# Shaping a minibinder for a Salibacterium heme oxygenase

The target is heme oxygenase (staphylobilin-producing) from Salibacterium.

Target sequence: MYVVMNELHVPDDAKETMQERFAKSVEHMKNTPGCIDFMFLEQNEENGSQVVFTKWESKQHYEDWVNSDAFKKAHQHSNGSEKKSAATGSTLKAFDVIHHF

Starting minibinder: SGLSDAELEAAAFLLVMYMIQQMDSISEQDYEDAMEMLEDMAENADEESAEFIRDMAEILEILYREHLRRRRRRRRRNQ

In silico complex, binder last:
Amino acid sequence: MYVVMNELHVPDDAKETMQERFAKSVEHMKNTPGCIDFMFLEQNEENGSQVVFTKWESKQHYEDWVNSDAFKKAHQHSNGSEKKSAATGSTLKAFDVIHHF
Amino acid sequence: SGLSDAELEAAAFLLVMYMIQQMDSISEQDYEDAMEMLEDMAENADEESAEFIRDMAEILEILYREHLRRRRRRRRRNQ
């Protein structure tokens, strides 16, 4: 079981818009193979962050989602600049789940 | 063979989530290419699906513009 948290740096005047635009994403993630949970979170603090939380059956399910050929088929063009490296920025954190219930 | 509206929605969502995950390493060209792809997907979708795809594009634009603002602040602070 694998968890990814993507911390979003959103200006305060755009936070409501971000919430509205992510509203339908819940339904799309329900249909994603290996996705167990999806949450759009707002830190309960003044000037807090927003976070996209995803939980996966395995790291491989997450990697399959990130590298999905559906993206390439949708455009019907080969993007020669496809970068395979995982995100290395400070805004994304990934975790193996040690204990859960 | 064209893509269904559901497939276009899924592709747009995946593109934006991918770009968000790569935000620290993408170039301005990568951003512009992604936005062009999203516009193309919306043009080929029905009205309801095009609305969802535009929502995804707006998410990416908000985050990319804030990312650029934060990079400029980090450069000034490190000078």

Every structure here is computer-generated, and every effect on binding is predicted from those structures rather than measured.

## Binder positions 62 and 18

Problem: Round 1 tries I62M in the binder's third helix, where isoleucine rests against target A14, T17 and M18. Is the replacement neutral for predicted binding?

Solution: No, it is detrimental. Methionine keeps target T17 and M18 but loses A14, suggesting that a flexible, unbranched chain fits this patch less snugly.

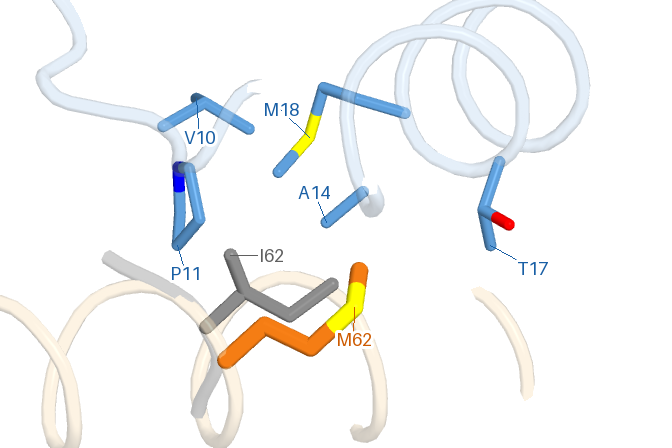
I62M beside target A14, T17 and M18, with the old side chain gray, the new one orange and target residues blue. Throughout, dashed lines are the polar contacts of just the one model drawn; the text goes by what most predictions agree on, which may be fewer bonds.

Problem: Binder Y18, in the first helix, touches target V66 and hydrogen-bonds to the backbone of target K83. Does Y18R hurt predicted binding?

Solution: No, it helps, and Y18R is carried forward. Arginine trades those contacts for packing against target F71, while binder L14 gains target V66 and binder F13 loses target H28. Arginine can lie along an aromatic ring, which may explain the gain.

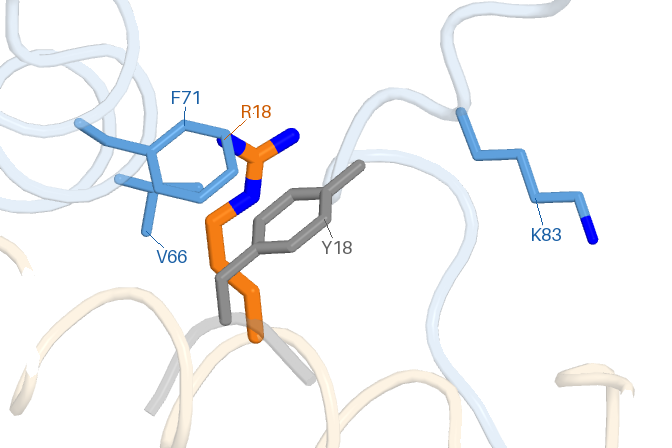
Y18R with target V66, F71 and K83.

Problem: Round 3 makes the replacement I62L, again at the binder isoleucine facing target A14, T17 and M18. Would this variant be expected to bind less well than the best design so far?

Solution: Yes, less well, so I62 stays. Leucine touches the same residues, and binder F13 regains target H28, so the contacts do not explain the drop. With methionine also falling short, isoleucine's branch close to the backbone may matter.

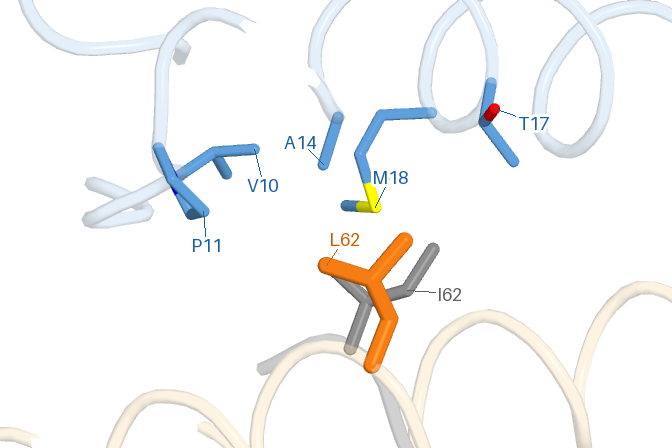
I62L near target A14, T17 and M18.

## Along the binder's third helix

Problem: Binder D55 lies against target R21 and forms a salt bridge with it. Does D55V retain, exceed or fall short of the predicted binding of the best design so far?

Solution: It falls far short and is dropped. The variant cannot be placed reliably on the target, so its contacts are unknown. A plausible cause is that valine offers no negative charge to pair with the arginine.

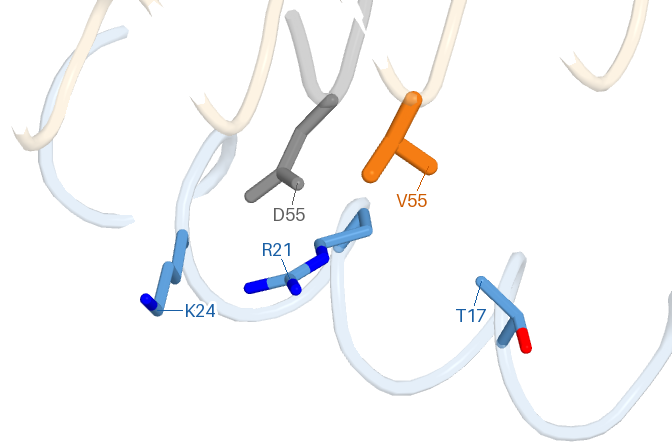
D55V with target T17, R21 and K24.

Problem: The ring of binder F52 lies across target K24, S25 and H28. Is F52S neutral as far as modelled binding goes?

Solution: No, it is strongly detrimental. Serine makes no lasting contact and the binder shifts. Binder M17 picks up target F22 and F38, but the losses include binder F13 against target W65 and the salt bridge from binder E51 to target K24. The ring, which stays, probably helps seat the whole binder.

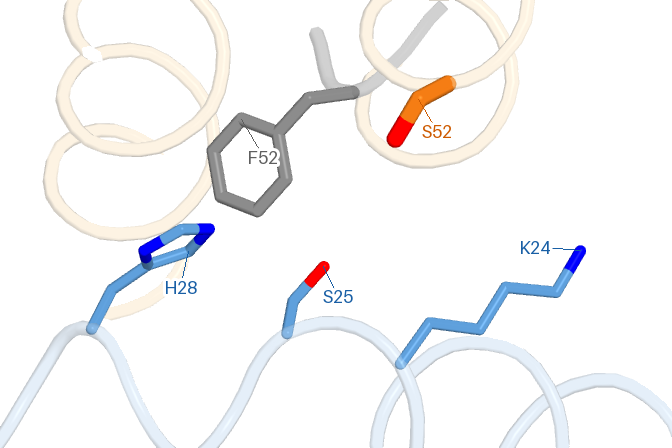
F52S beside target K24, S25 and H28.

Problem: Farther along the helix, binder E66 leans on target H9 and P11. Does E66G hurt computed binding?

Solution: Yes, it hurts, and E66 is kept. Glycine has no stable hold on the target, and a new salt bridge from binder D30 to target K83 does not compensate. Lost packing and glycine's tendency to loosen helices could both contribute.

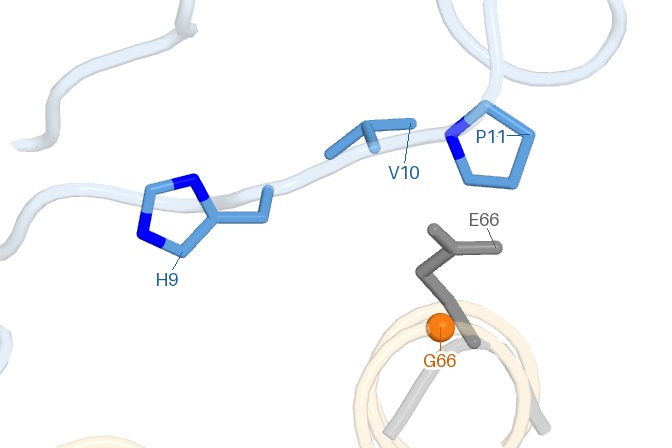
E66G near target H9, V10 and P11.

Problem: Round 7 tries F52Y, adding a hydroxyl to the binder ring that covers target K24, S25 and H28. Would predicted binding be weaker than for the best design so far?

Solution: No, it is about the same, and F52 stays. Tyrosine still covers target K24 and H28 and hydrogen-bonds to S25, while binder E51 loses its bridge to target K24. Keeping the aromatic ring appears to be what counts.

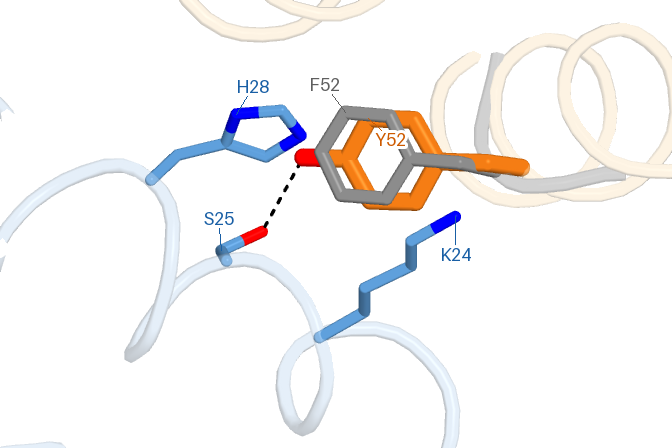
F52Y with target K24, S25 and H28.

Problem: Binder E51 forms a salt bridge with target K24. Does E51Y retain, exceed or fall short of the modelled binding of the best design so far?

Solution: It retains it, and is not adopted. Tyrosine finds no consistent partner on the target, so this salt bridge seems dispensable.

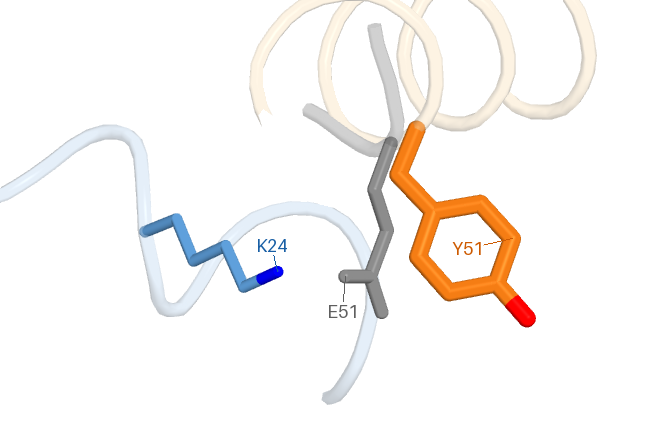
E51Y beside target K24.

## Around target W65 and H28

Problem: In the first helix, binder L14 nestles against target W65, V66 and F71. Is L14V a neutral change for predicted binding?

Solution: No, it is beneficial and is carried forward. Valine keeps the same partners, while binder R18 now also touches target V66 and hydrogen-bonds to N67. Binder E9 loses its packing against target H28. The smaller side chain may let the helix settle in a way that suits R18.

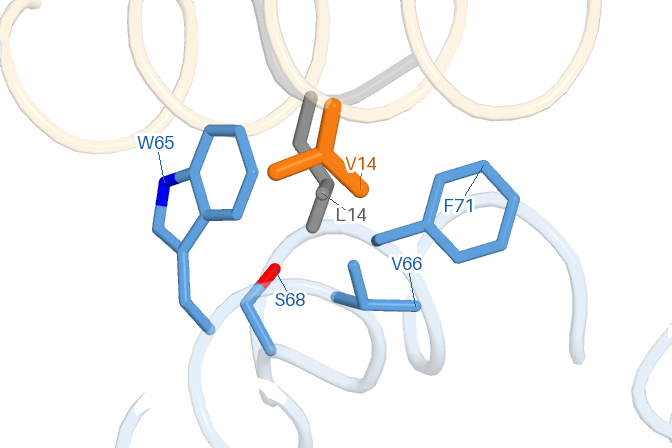
L14V among target W65, V66 and F71.

Problem: Binder F13 contacts target S25, H28, M29 and W65. Does F13M hurt modelled binding?

Solution: No, it helps, and F13M joins the best design so far. Methionine touches target S25, H28 and M29, though not W65 in this model. No new contact explains the gain; perhaps a flexible chain fits more comfortably than a rigid ring.

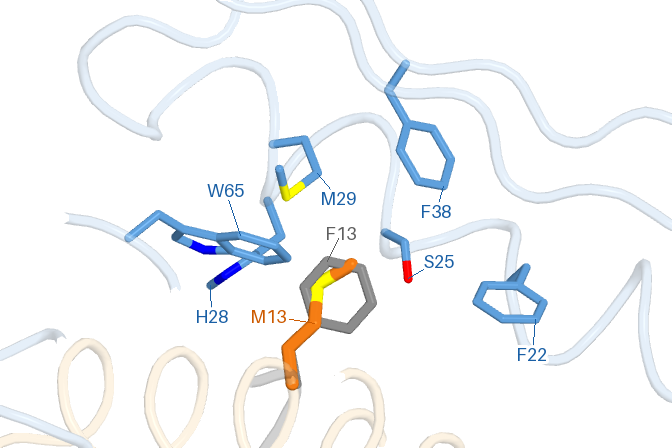
F13M with target S25, H28, M29 and W65.

Problem: Binder F52 now rests on target K24 and H28. Would the F52V variant be expected to bind less well than the best design so far?

Solution: Yes, far less well, so it is discarded. Valine reaches only target H28. Nearby, binder E9 gains contact with that histidine, and binder M13 exchanges it for target F38. Alongside the serine and tyrosine results, this suggests that position 52 needs a broad ring and that hydrophobicity alone is insufficient.

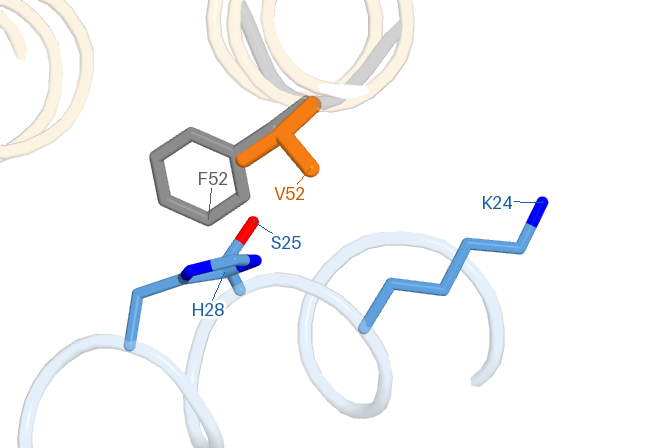
F52V near target K24, S25 and H28.

## The first helix and its surroundings

Problem: Round 12 combines V14P/S25G. Binder V14 touches target W65, V66 and F71, while binder S25 has no regular target partner. Does the pair retain, exceed or fall short of the predicted binding of the best design so far?

Solution: It retains it, and neither replacement is kept. Proline holds target W65 and V66 but loses F71, and glycine stays unengaged. Binder L3 leaves target K73 and A74, and binder I20 loses a backbone hydrogen bond to target T91. The contacts do not explain this tolerance of residues that usually weaken helices.

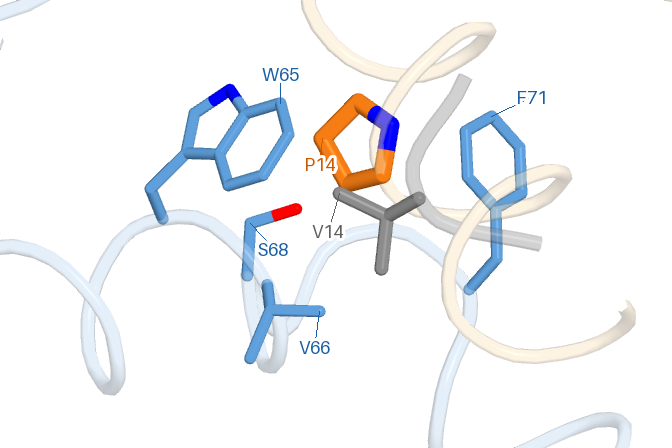
V14P beside target W65, V66 and F71.

Problem: Binder Q22 only grazes target K83 and A86. Is Q22R neutral for computed binding?

Solution: Yes, neutral, and Q22 remains. Arginine forms no persistent contact, so this position probably contributes little with either side chain.

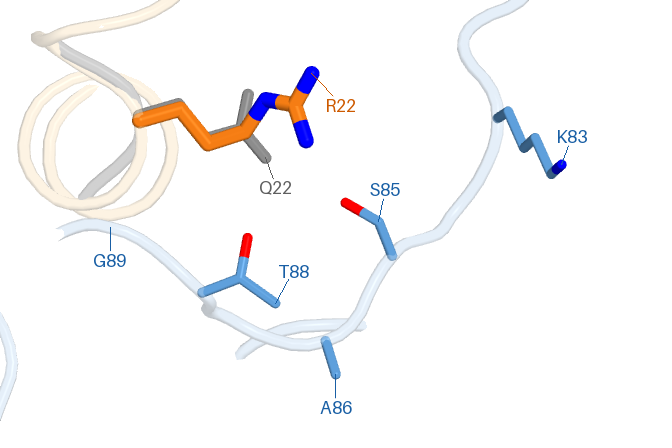
Q22R near target K83, S85 and A86.

Problem: Binder V14 sits against target W65, V66 and F71, while binder R70, in the third helix, touches and hydrogen-bonds to target H9. Does V14T/R70S hurt predicted binding?

Solution: Yes, it hurts, and the pair is dropped. Threonine keeps only target W65, and serine has no lasting contact. Binder E66 also loses target H9, and binder I20 its backbone hydrogen bond to target T91. Either a polar group in a hydrophobic patch or the lost hold on H9 could be responsible; this round cannot separate them.

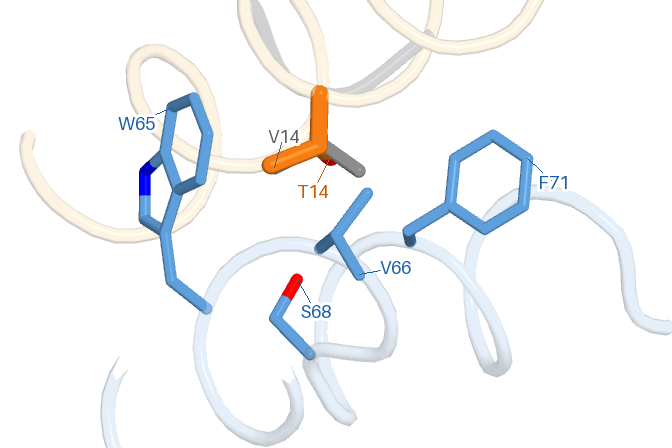
V14T with target W65, V66 and F71.

Problem: Round 15 tries A10T/Q21S. Binder A10 just brushes target H28 and A70. Binder Q21 hydrogen-bonds to target Y62, pairs backbone to backbone with G89 and touches L92. Would this variant be predicted to bind less well than the best design so far?

Solution: No, it is predicted to bind better, and both replacements are carried forward. Threonine settles against target A70, while serine keeps target L92 and makes a backbone hydrogen bond with S90. Binder E9 gains a hydrogen bond to target H28, binder F52 regains target S25, and binder D55 takes over the bridge to target K24 from binder E51. Binder D24 loses its hydrogen bond to target S90, and binder E66 loses target H9. The benefit may come from this broad readjustment, and neither replacement can be credited alone.

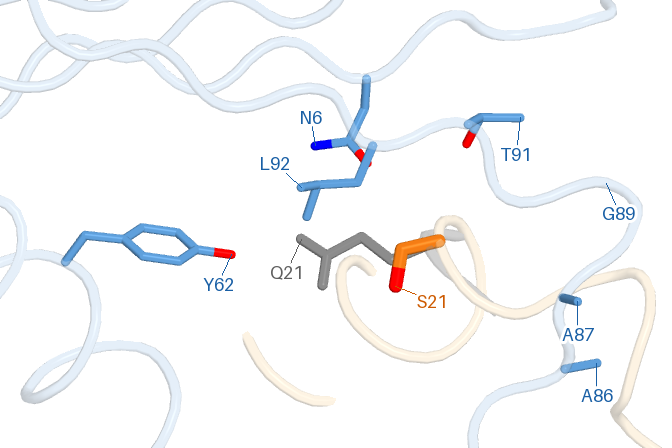
Q21S among target Y62, G89 and L92.

Problem: Binder A11 touches target A70. Does A11I retain, exceed or fall short of the computed binding of the best design so far?

Solution: It retains it, so A11 stays. Isoleucine reaches target F71 as well as A70, and binder S21 pairs backbone to backbone with target S90. However, binder L3 loses target K73 and binder M13 loses target H28, so gains and losses may cancel.

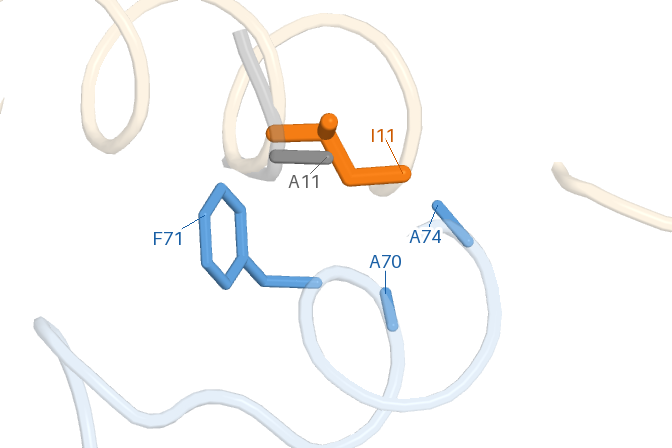
A11I beside target A70, F71 and A74.

## Near target G89 and L8

Problem: Binder D24 makes only glancing contact with target G89. Is D24E neutral as far as predicted binding goes?

Solution: Yes, neutral, and it is not adopted. Glutamate skims target S90, whose backbone pairs with that of binder S21. Extending the same charge at a marginal contact probably changes little.

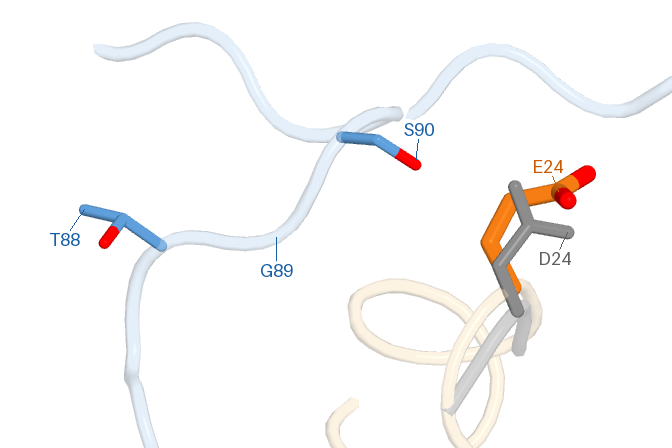
D24E near target T88, G89 and S90.

Problem: In the third helix, binder L63 rests against target L8 and M18. Does L63A hurt modelled binding?

Solution: No, modelled binding is essentially unchanged, and L63 stays. Alanine scarcely reaches target M18. Binder E66 regains target H9, while binder M13 and M17 lose target H28 and W65, respectively. The contacts do not show why so much packing can be spared.

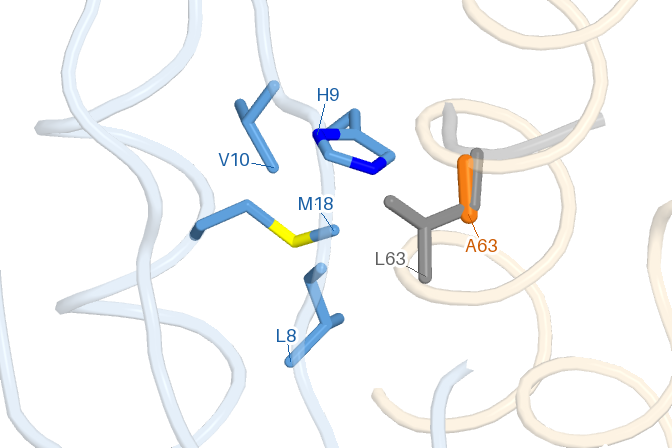
L63A with target L8, H9 and M18.

## What this target wants from a binder

The best design overall comes from round 15 and carries A10T/F13M/L14V/Y18R/Q21S. It is predicted to bind far better than the start, with a confidently modelled interface.

Final sequence: SGLSDAELETAAMVLVMRMISQMDSISEQDYEDAMEMLEDMAENADEESAEFIRDMAEILEILYREHLRRRRRRRRRNQ

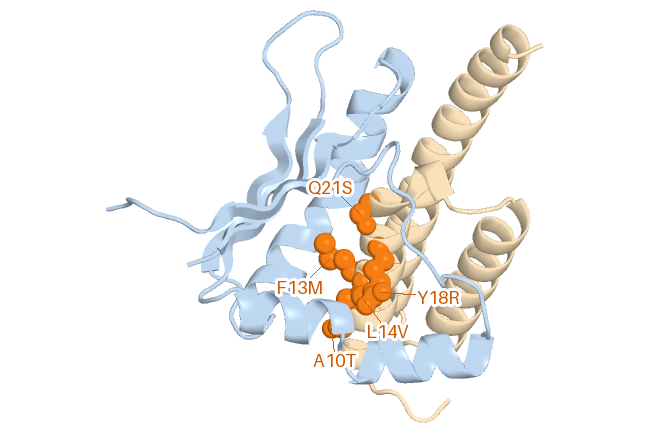
The final complex, with the target pale blue, the binder pale orange and side chains that differ from the start as orange spheres.

On the binder's third helix, the predictions most strongly favor an aromatic ring at 52, either phenylalanine or tyrosine, across target K24, S25 and H28, and aspartate at 55 beside target R21 and K24. They also prefer isoleucine to leucine or methionine at 62, against target T17 and M18, and glutamate to glycine at 66, beside target P11.

On the first helix, they favor flexible methionine at 13 near target M29, compact valine at 14 against target W65, V66 and F71, and arginine at 18, which both packs on target F71 and hydrogen-bonds to N67. Threonine at 10 and serine at 21 are favored as a pair. Binder positions 11, 22, 24, 51 and 63 tolerate the replacements tried, without gain.

Above all, the predictions argue against shrinking the binder's ring at 52 or exchanging its acid at 55 for a hydrophobic residue. They also disfavor glycine at 66 and the combination of threonine at 14 with serine at 70.